# Tuning a nanobody against a bacterial pleckstrin homology domain

The target was a pleckstrin homology domain-containing protein from Flavobacterium: MRSVYEITVTKKGIKRKTLTSSKEEFIPYSSVLKVQTERIQGSYSDAGQITTGYFESTVFLENGTELLISPDHFENYHEIIVAIRSNVTN

The starting nanobody was: QVQLQESGGGLVQAGGSLTLSCAVSGLTLSNLDMGWFRQAPGKEREFVAAISSRGGNTYYTDSVKGRFTISRDNAKNTVFLQMNSLKPEDTAVYYCAATALDSDDYYDYENFYYYWGQGTQVTVSS

Here is the predicted structure of the unmutated complex.
């Protein structure tokens, strides 16, 4: 379903704000197990291309939660992934 | 801030060799998938070679297989492209590219890469 979050990169983790409830939570980089990236194929009509293909990533957390990071929902997608990859111990 | 700086380009006779270097600052190379792309005059930019952050897997476009070798030195934060048996059709501006996205399936897509160098000219004379 549609993601309704804002994500802010900080020094020790990311802050996630749920827009529908205005709740905020902090996700430390140490809680990230792995990140997987997939390509979402673009779409076309008879009039031409409707959407451009793009990449999105799923962040897997220690508690079993998955966080979908997509440029469709996050202008700062690349910054988020860079921060996670640079700060995950392994 | 992340910067990629290519070097090692120049003029070389057909059959010759060049080594391109790409120095990375602002990010640790071991966390990056790296690629080389090239753009010949009047042509679209095309994939040349890639090296993954995990396991050091390497990938090449068909026209350079057996002639080009991509490698990395994580201690120097530098990626290399060894180009042997150069041909006039290898003449292009060569670009280093980097991404924090980790995948062995998408290395040849330009929009997989988010950081780009300014390019270095390679000219192969016949």

The site spanned a helical face of the target (Tyr77, His78, Ile81, Val82, Arg85, Ser86), neighbouring strands (Val35 to Arg39, Tyr54, Phe55, Ser57) and a loop (Thr52, Gly53). The nanobody met it mainly through CDR3. Numbering is sequential along each chain, not an antibody scheme.

All structures and binding outcomes here were computed, and none was tested in the laboratory. Each mutant was built on, and compared with, the best design so far, called the reference.

## The CDR loops across helix and strands

The first mutant combined L32N in CDR1 with S53I in CDR2. Leu32 had no steady target contact, while Ser53 hydrogen-bonded to the target's Arg85. It ranked worse, and no reliable binding pose emerged. Isoleucine cannot replace a hydroxyl's hydrogen bond, and asparagine may have unsettled CDR1, but the two effects could not be separated.

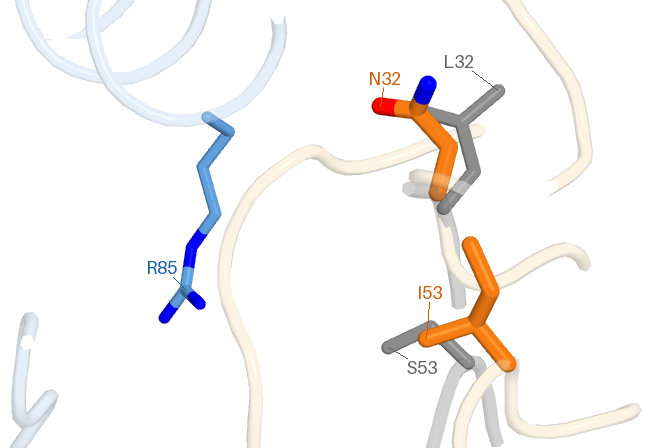
S53I and L32N near the target's Arg85, with old side chains gray, new ones orange and target residues blue. These views use one predicted model apiece and draw its polar contacts as dashes; only those that persist from model to model count as bonds in the text.

L27N and Y106K came next. Leu27 in CDR1 rested on the target's Val82, while Tyr106 in CDR3 lay against its Glu38, Arg39 and Phe55 and hydrogen-bonded to the Arg39 backbone. This pair ranked worse, leaving the nanobody's placement uncertain. Losing nonpolar surface at either position could have been responsible.

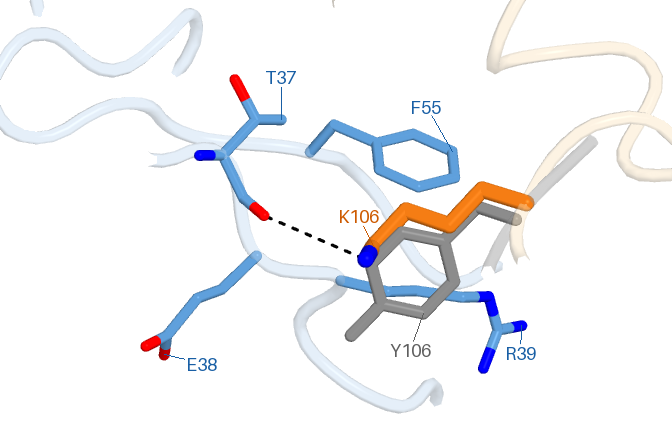
Y106K beside the target's Thr37, Glu38, Arg39 and Phe55.

M34S shortened a CDR1 methionine that made no consistent contact with the target. The mutant ranked better and became the reference. Ser34 made none either, but the nanobody's Ala100 now touched the target's His78, suggesting an indirect effect on how CDR3 sat.

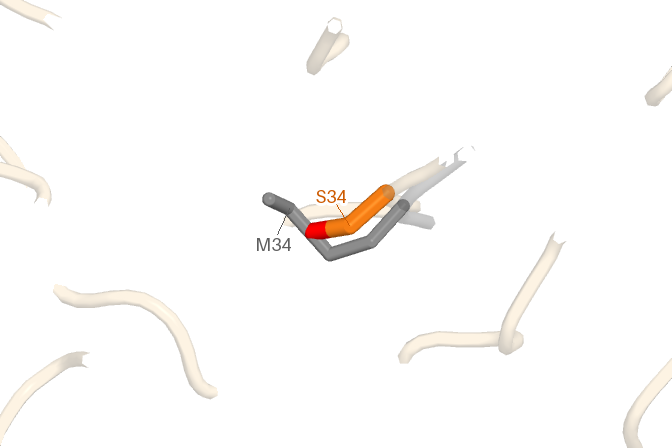
M34S, with no target residue near enough to draw.

Y109R and F112I replaced aromatic rings in CDR3. Both had contacted the target's Phe55, and Tyr109 also its Arg39. The ranking hardly moved, so the reference stayed. The new residues kept those partners, although Arg109 brought like charges together. Elsewhere, the nanobody's Asp33 gained a salt bridge to the target's Arg85, while Tyr106 lost a hydrogen bond to the target's Glu38. Such gains and losses may have cancelled.

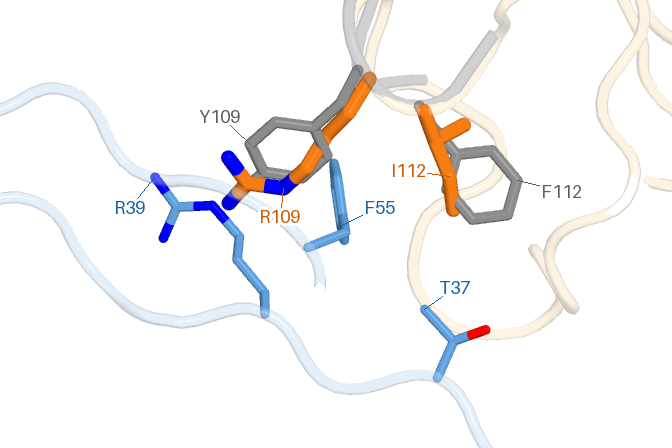
Y109R and F112I with the target's Thr37, Arg39 and Phe55.

## CDR1 and CDR3 around the target's Arg85

L32F enlarged a leucine that only grazed the target's Arg85. It ranked worse, and again no dependable pose was found. Since both replacements of Leu32 had ended this way, the leucine may have helped to shape CDR1.

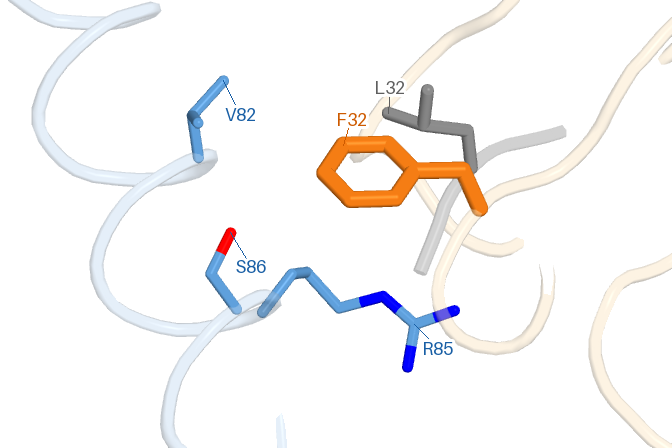
L32F near the target's Val82, Arg85 and Ser86.

D33S in CDR1 was paired with D102E in CDR3. Asp33 had no lasting target contact, and Asp102 leaned on the target's Arg85. Together they ranked better and were carried forward. Ser33 made no steady contact, whereas Glu102 formed a salt bridge with Arg85. The longer acid plausibly reached the positive charge more easily, but this mutant alone could not assign the credit.

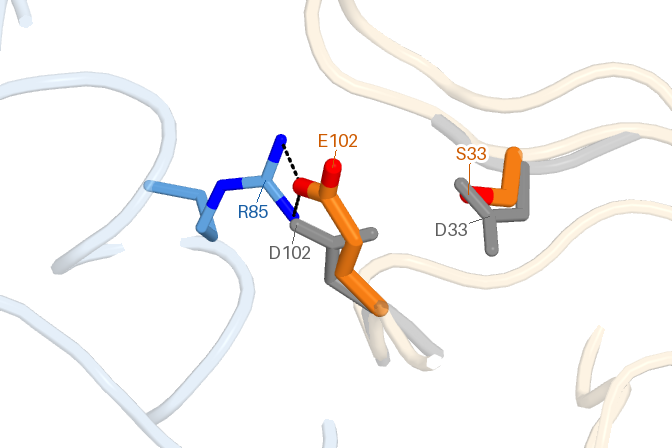
D102E and D33S with the target's Arg85.

N31I changed a CDR1 asparagine that brushed the target's Arg85 and Ser86. This mutant ranked better and took over as the reference. Ile31 settled against both residues, and its backbone hydrogen-bonded to Arg85. Nonpolar contact with the arginine's carbon chain probably helped, outweighing the loss of Thr99's hydrogen bond to the target's His78 and Ala100's contact with its Ile81.

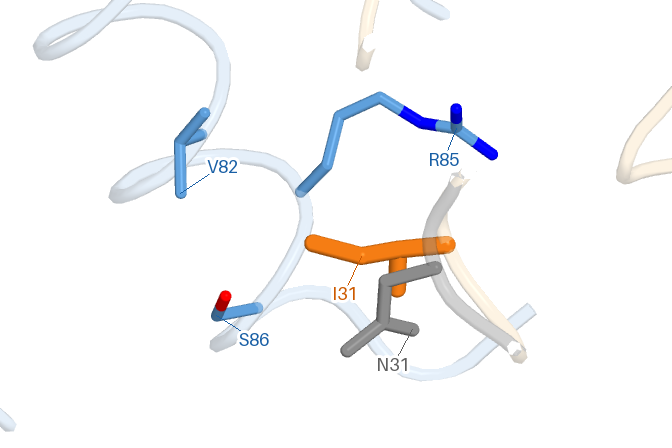
N31I beside the target's Val82, Arg85 and Ser86.

## CDR3 between the helix and Phe55

L101G removed a side chain that nestled among the target's Thr37, Phe55, Tyr77, His78 and Ile81. The result ranked worse. Gly101 only skimmed Thr37, His78 and Arg85 of the target, although Thr99 regained its bond to His78. The likely cost was an unfilled hydrophobic pocket, perhaps with a looser loop.

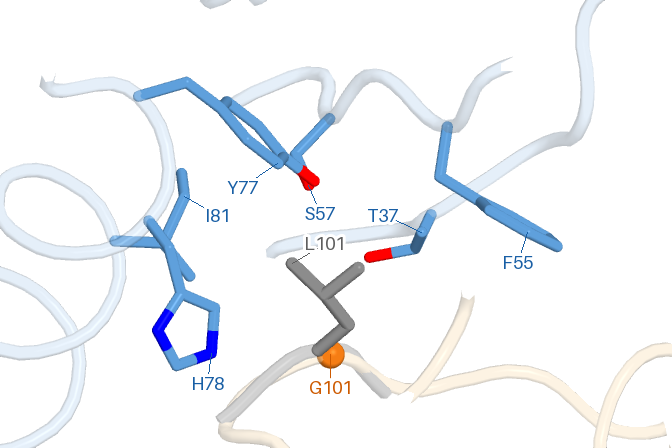
L101G among the target's Thr37, Phe55, Ser57, Tyr77, His78 and Ile81.

Y109T put a small residue in place of the ring lying on the target's Arg39 and Phe55. It too ranked worse. Thr109 reached only Phe55, and Tyr106 lost its hydrogen bond to the target's Glu38. Since arginine had been tolerated here alongside F112I, reach seemed to matter more than aromaticity.

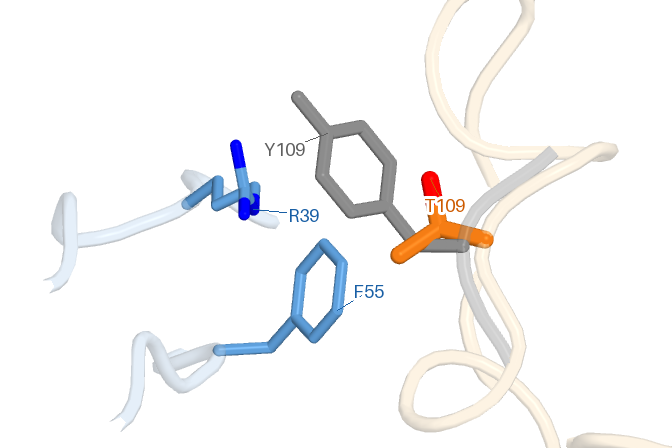
Y109T with the target's Arg39 and Phe55.

L101M and F112L altered both the pocket leucine and a ring resting on the target's Phe55. The combination ranked far worse. Met101 kept the leucine's partners except the target's Ile81, Leu112 still touched Phe55, and the Tyr106 bond to Glu38 disappeared. A poorer pocket fit may have contributed, though neither mutation was tested alone.

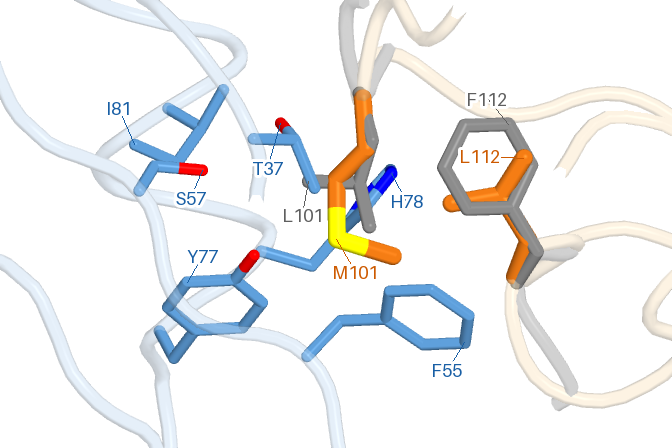
L101M and F112L with the target's Thr37, Phe55, Ser57, Tyr77, His78 and Ile81.

L101F placed an aromatic ring where leucine had bridged the target's helix and strands. The mutant ranked worse. Phe101 touched the same residues and Thr99 bonded to the target's His78, but the nanobody's Tyr114 lost contact with the target's Tyr77. The ring may have crowded its neighbours, suggesting that the pocket selected for shape as well as hydrophobicity.

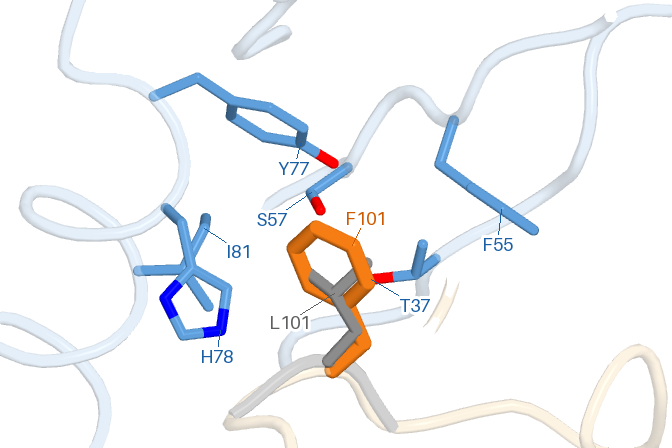
L101F among the target's Thr37, Phe55, Ser57, Tyr77, His78 and Ile81.

L101F was then combined with E102D. Next to the pocket leucine, Glu102 had made backbone hydrogen bonds with the target's Thr37 and a salt bridge with its Arg85. This mutant ranked far worse. Phe101 kept the pocket contacts and Tyr114 again left Tyr77, while Asp102 touched Arg85 but lost the salt bridge and the Thr37 bonds. Perhaps the shorter acid could not compensate for a loop displaced by the ring.

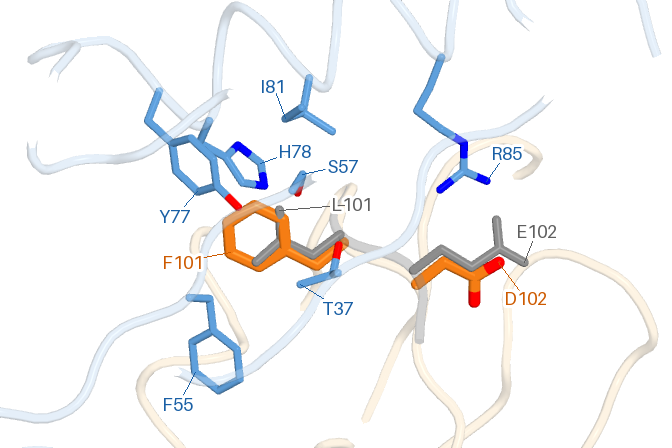
L101F and E102D with the target's Thr37, Phe55, Ser57, Tyr77, His78, Ile81 and Arg85.

## CDR3 along the helix

Y115R exchanged a tyrosine lying against the target's His78 for a positive residue. It ranked far worse. Arg115 formed a salt bridge with the target's Glu79, and the pose shifted. The nanobody's Asp105 and Asp108 gained contacts around the target's Arg39, but Ala100 lost its hold on His78 and Tyr106 its bond to Glu38. The new charge pairs apparently came at the expense of a better overall fit.

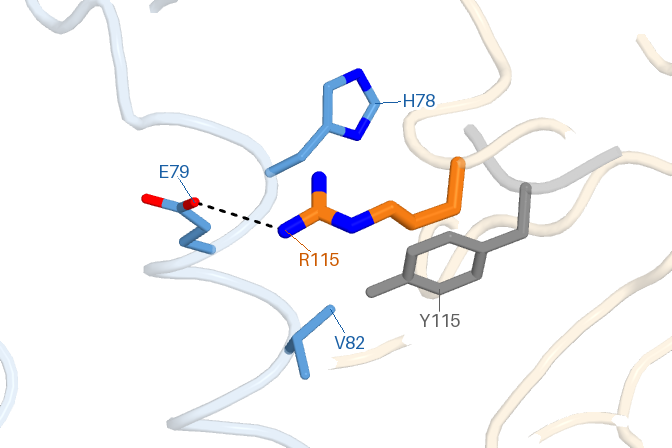
Y115R near the target's His78, Glu79 and Val82.

E102D alone shortened the acid that engaged the target's Thr37 and Arg85. It ranked about level with the reference, which was retained. Asp102 lost the Thr37 bonds but kept the salt bridge, and Tyr106 gained a hydrogen bond to the target's Arg39 backbone. Either acid therefore seemed adequate beside Leu101, hinting that D33S had contributed to the earlier paired gain.

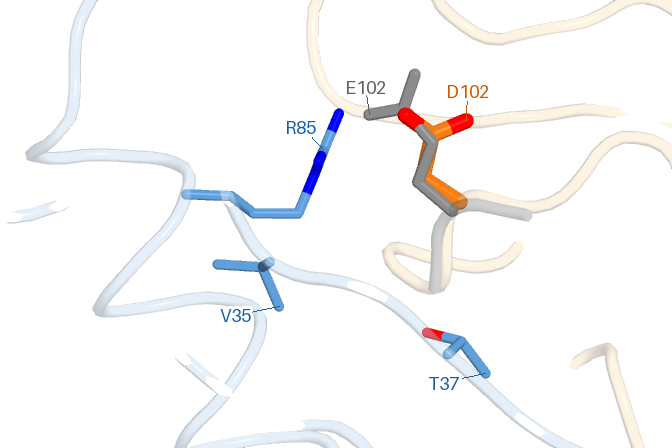
E102D with the target's Val35, Thr37 and Arg85.

T99N replaced a threonine in only marginal contact with the target's His78. The mutant nevertheless ranked far worse. Asn99 was equally marginal and Tyr115 gained a hydrogen bond to His78, but Ala100 and Leu101 both lost contact with that histidine. The branched threonine probably helped position the residues following it.

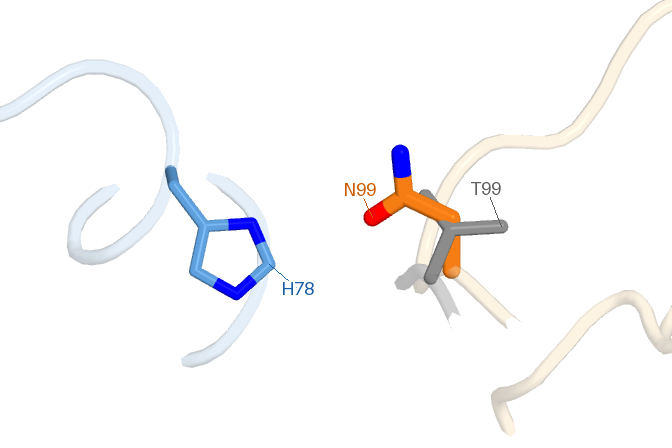
T99N beside the target's His78.

## CDR3 over the strands and loop

N111F replaced an asparagine that hydrogen-bonded to the backbone of the target's Gly53 and touched its Phe55. This ranked worse. Phe111 spread over the target's Arg39 and Thr52 to Phe55, but the Gly53 bond was gone, as was Tyr106's bond to Glu38. Broader contact apparently did not make up for a well-placed polar interaction.

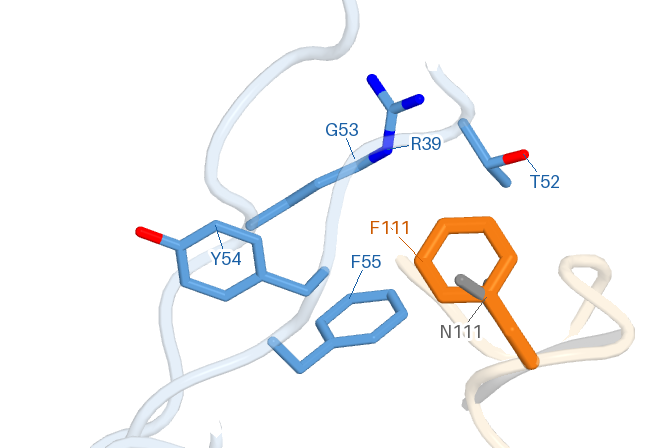
N111F with the target's Arg39, Thr52, Gly53, Tyr54 and Phe55.

Y106R changed the tyrosine that hydrogen-bonded to the target's Glu38 and covered its Glu38, Arg39 and Phe55. The ranking was essentially unchanged, and the mutation was not kept. Arg106 retained only Phe55, while the nanobody's Arg54 in CDR2 gained a hydrogen bond to the backbone of the target's Asn90. That may have compensated, or the Glu38 bond may have mattered little.

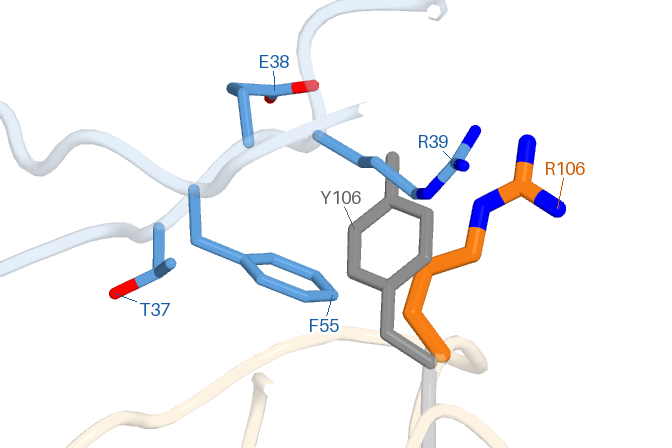
Y106R beside the target's Thr37, Glu38, Arg39 and Phe55.

## The whole interface

The best design carried N31I, D33S, M34S and D102E: QVQLQESGGGLVQAGGSLTLSCAVSGLTLSILSSGWFRQAPGKEREFVAAISSRGGNTYYTDSVKGRFTISRDNAKNTVFLQMNSLKPEDTAVYYCAATALESDDYYDYENFYYYWGQGTQVTVSS

It ranked far better than the start for predicted binding, with moderate confidence in the modelled interface.

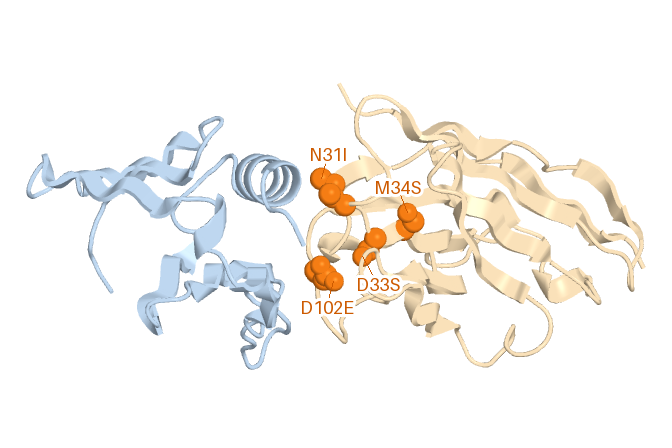
The final complex, with the target pale blue, the nanobody pale orange and side chains that differ from the start as orange spheres.

The predictions favored a CDR3 spanning the target's helix and strands. Leucine at nanobody position 101 suited the pocket between them better than glycine or phenylalanine. The target's Arg85 was best served by hydrophobic Ile31 and an acid at 102, with Ser53 retained as a hydrogen-bond partner. Thr99 and Tyr115 appeared to keep Ala100 against the target's His78.

On the strands, the predictions favored a long side chain at 109 reaching the target's Arg39 and Phe55, and Asn111 bonding to its Gly53 backbone. Positions 106 and 112 seemed more tolerant. Away from direct contact, the preferred CDR1 had Leu32 followed by small serines at 33 and 34. The changes to avoid were bulky rings at 32, 101 or 111, small residues at 101 or 109, asparagine at 99, and an arginine at 115 whose salt bridge came with a shifted pose.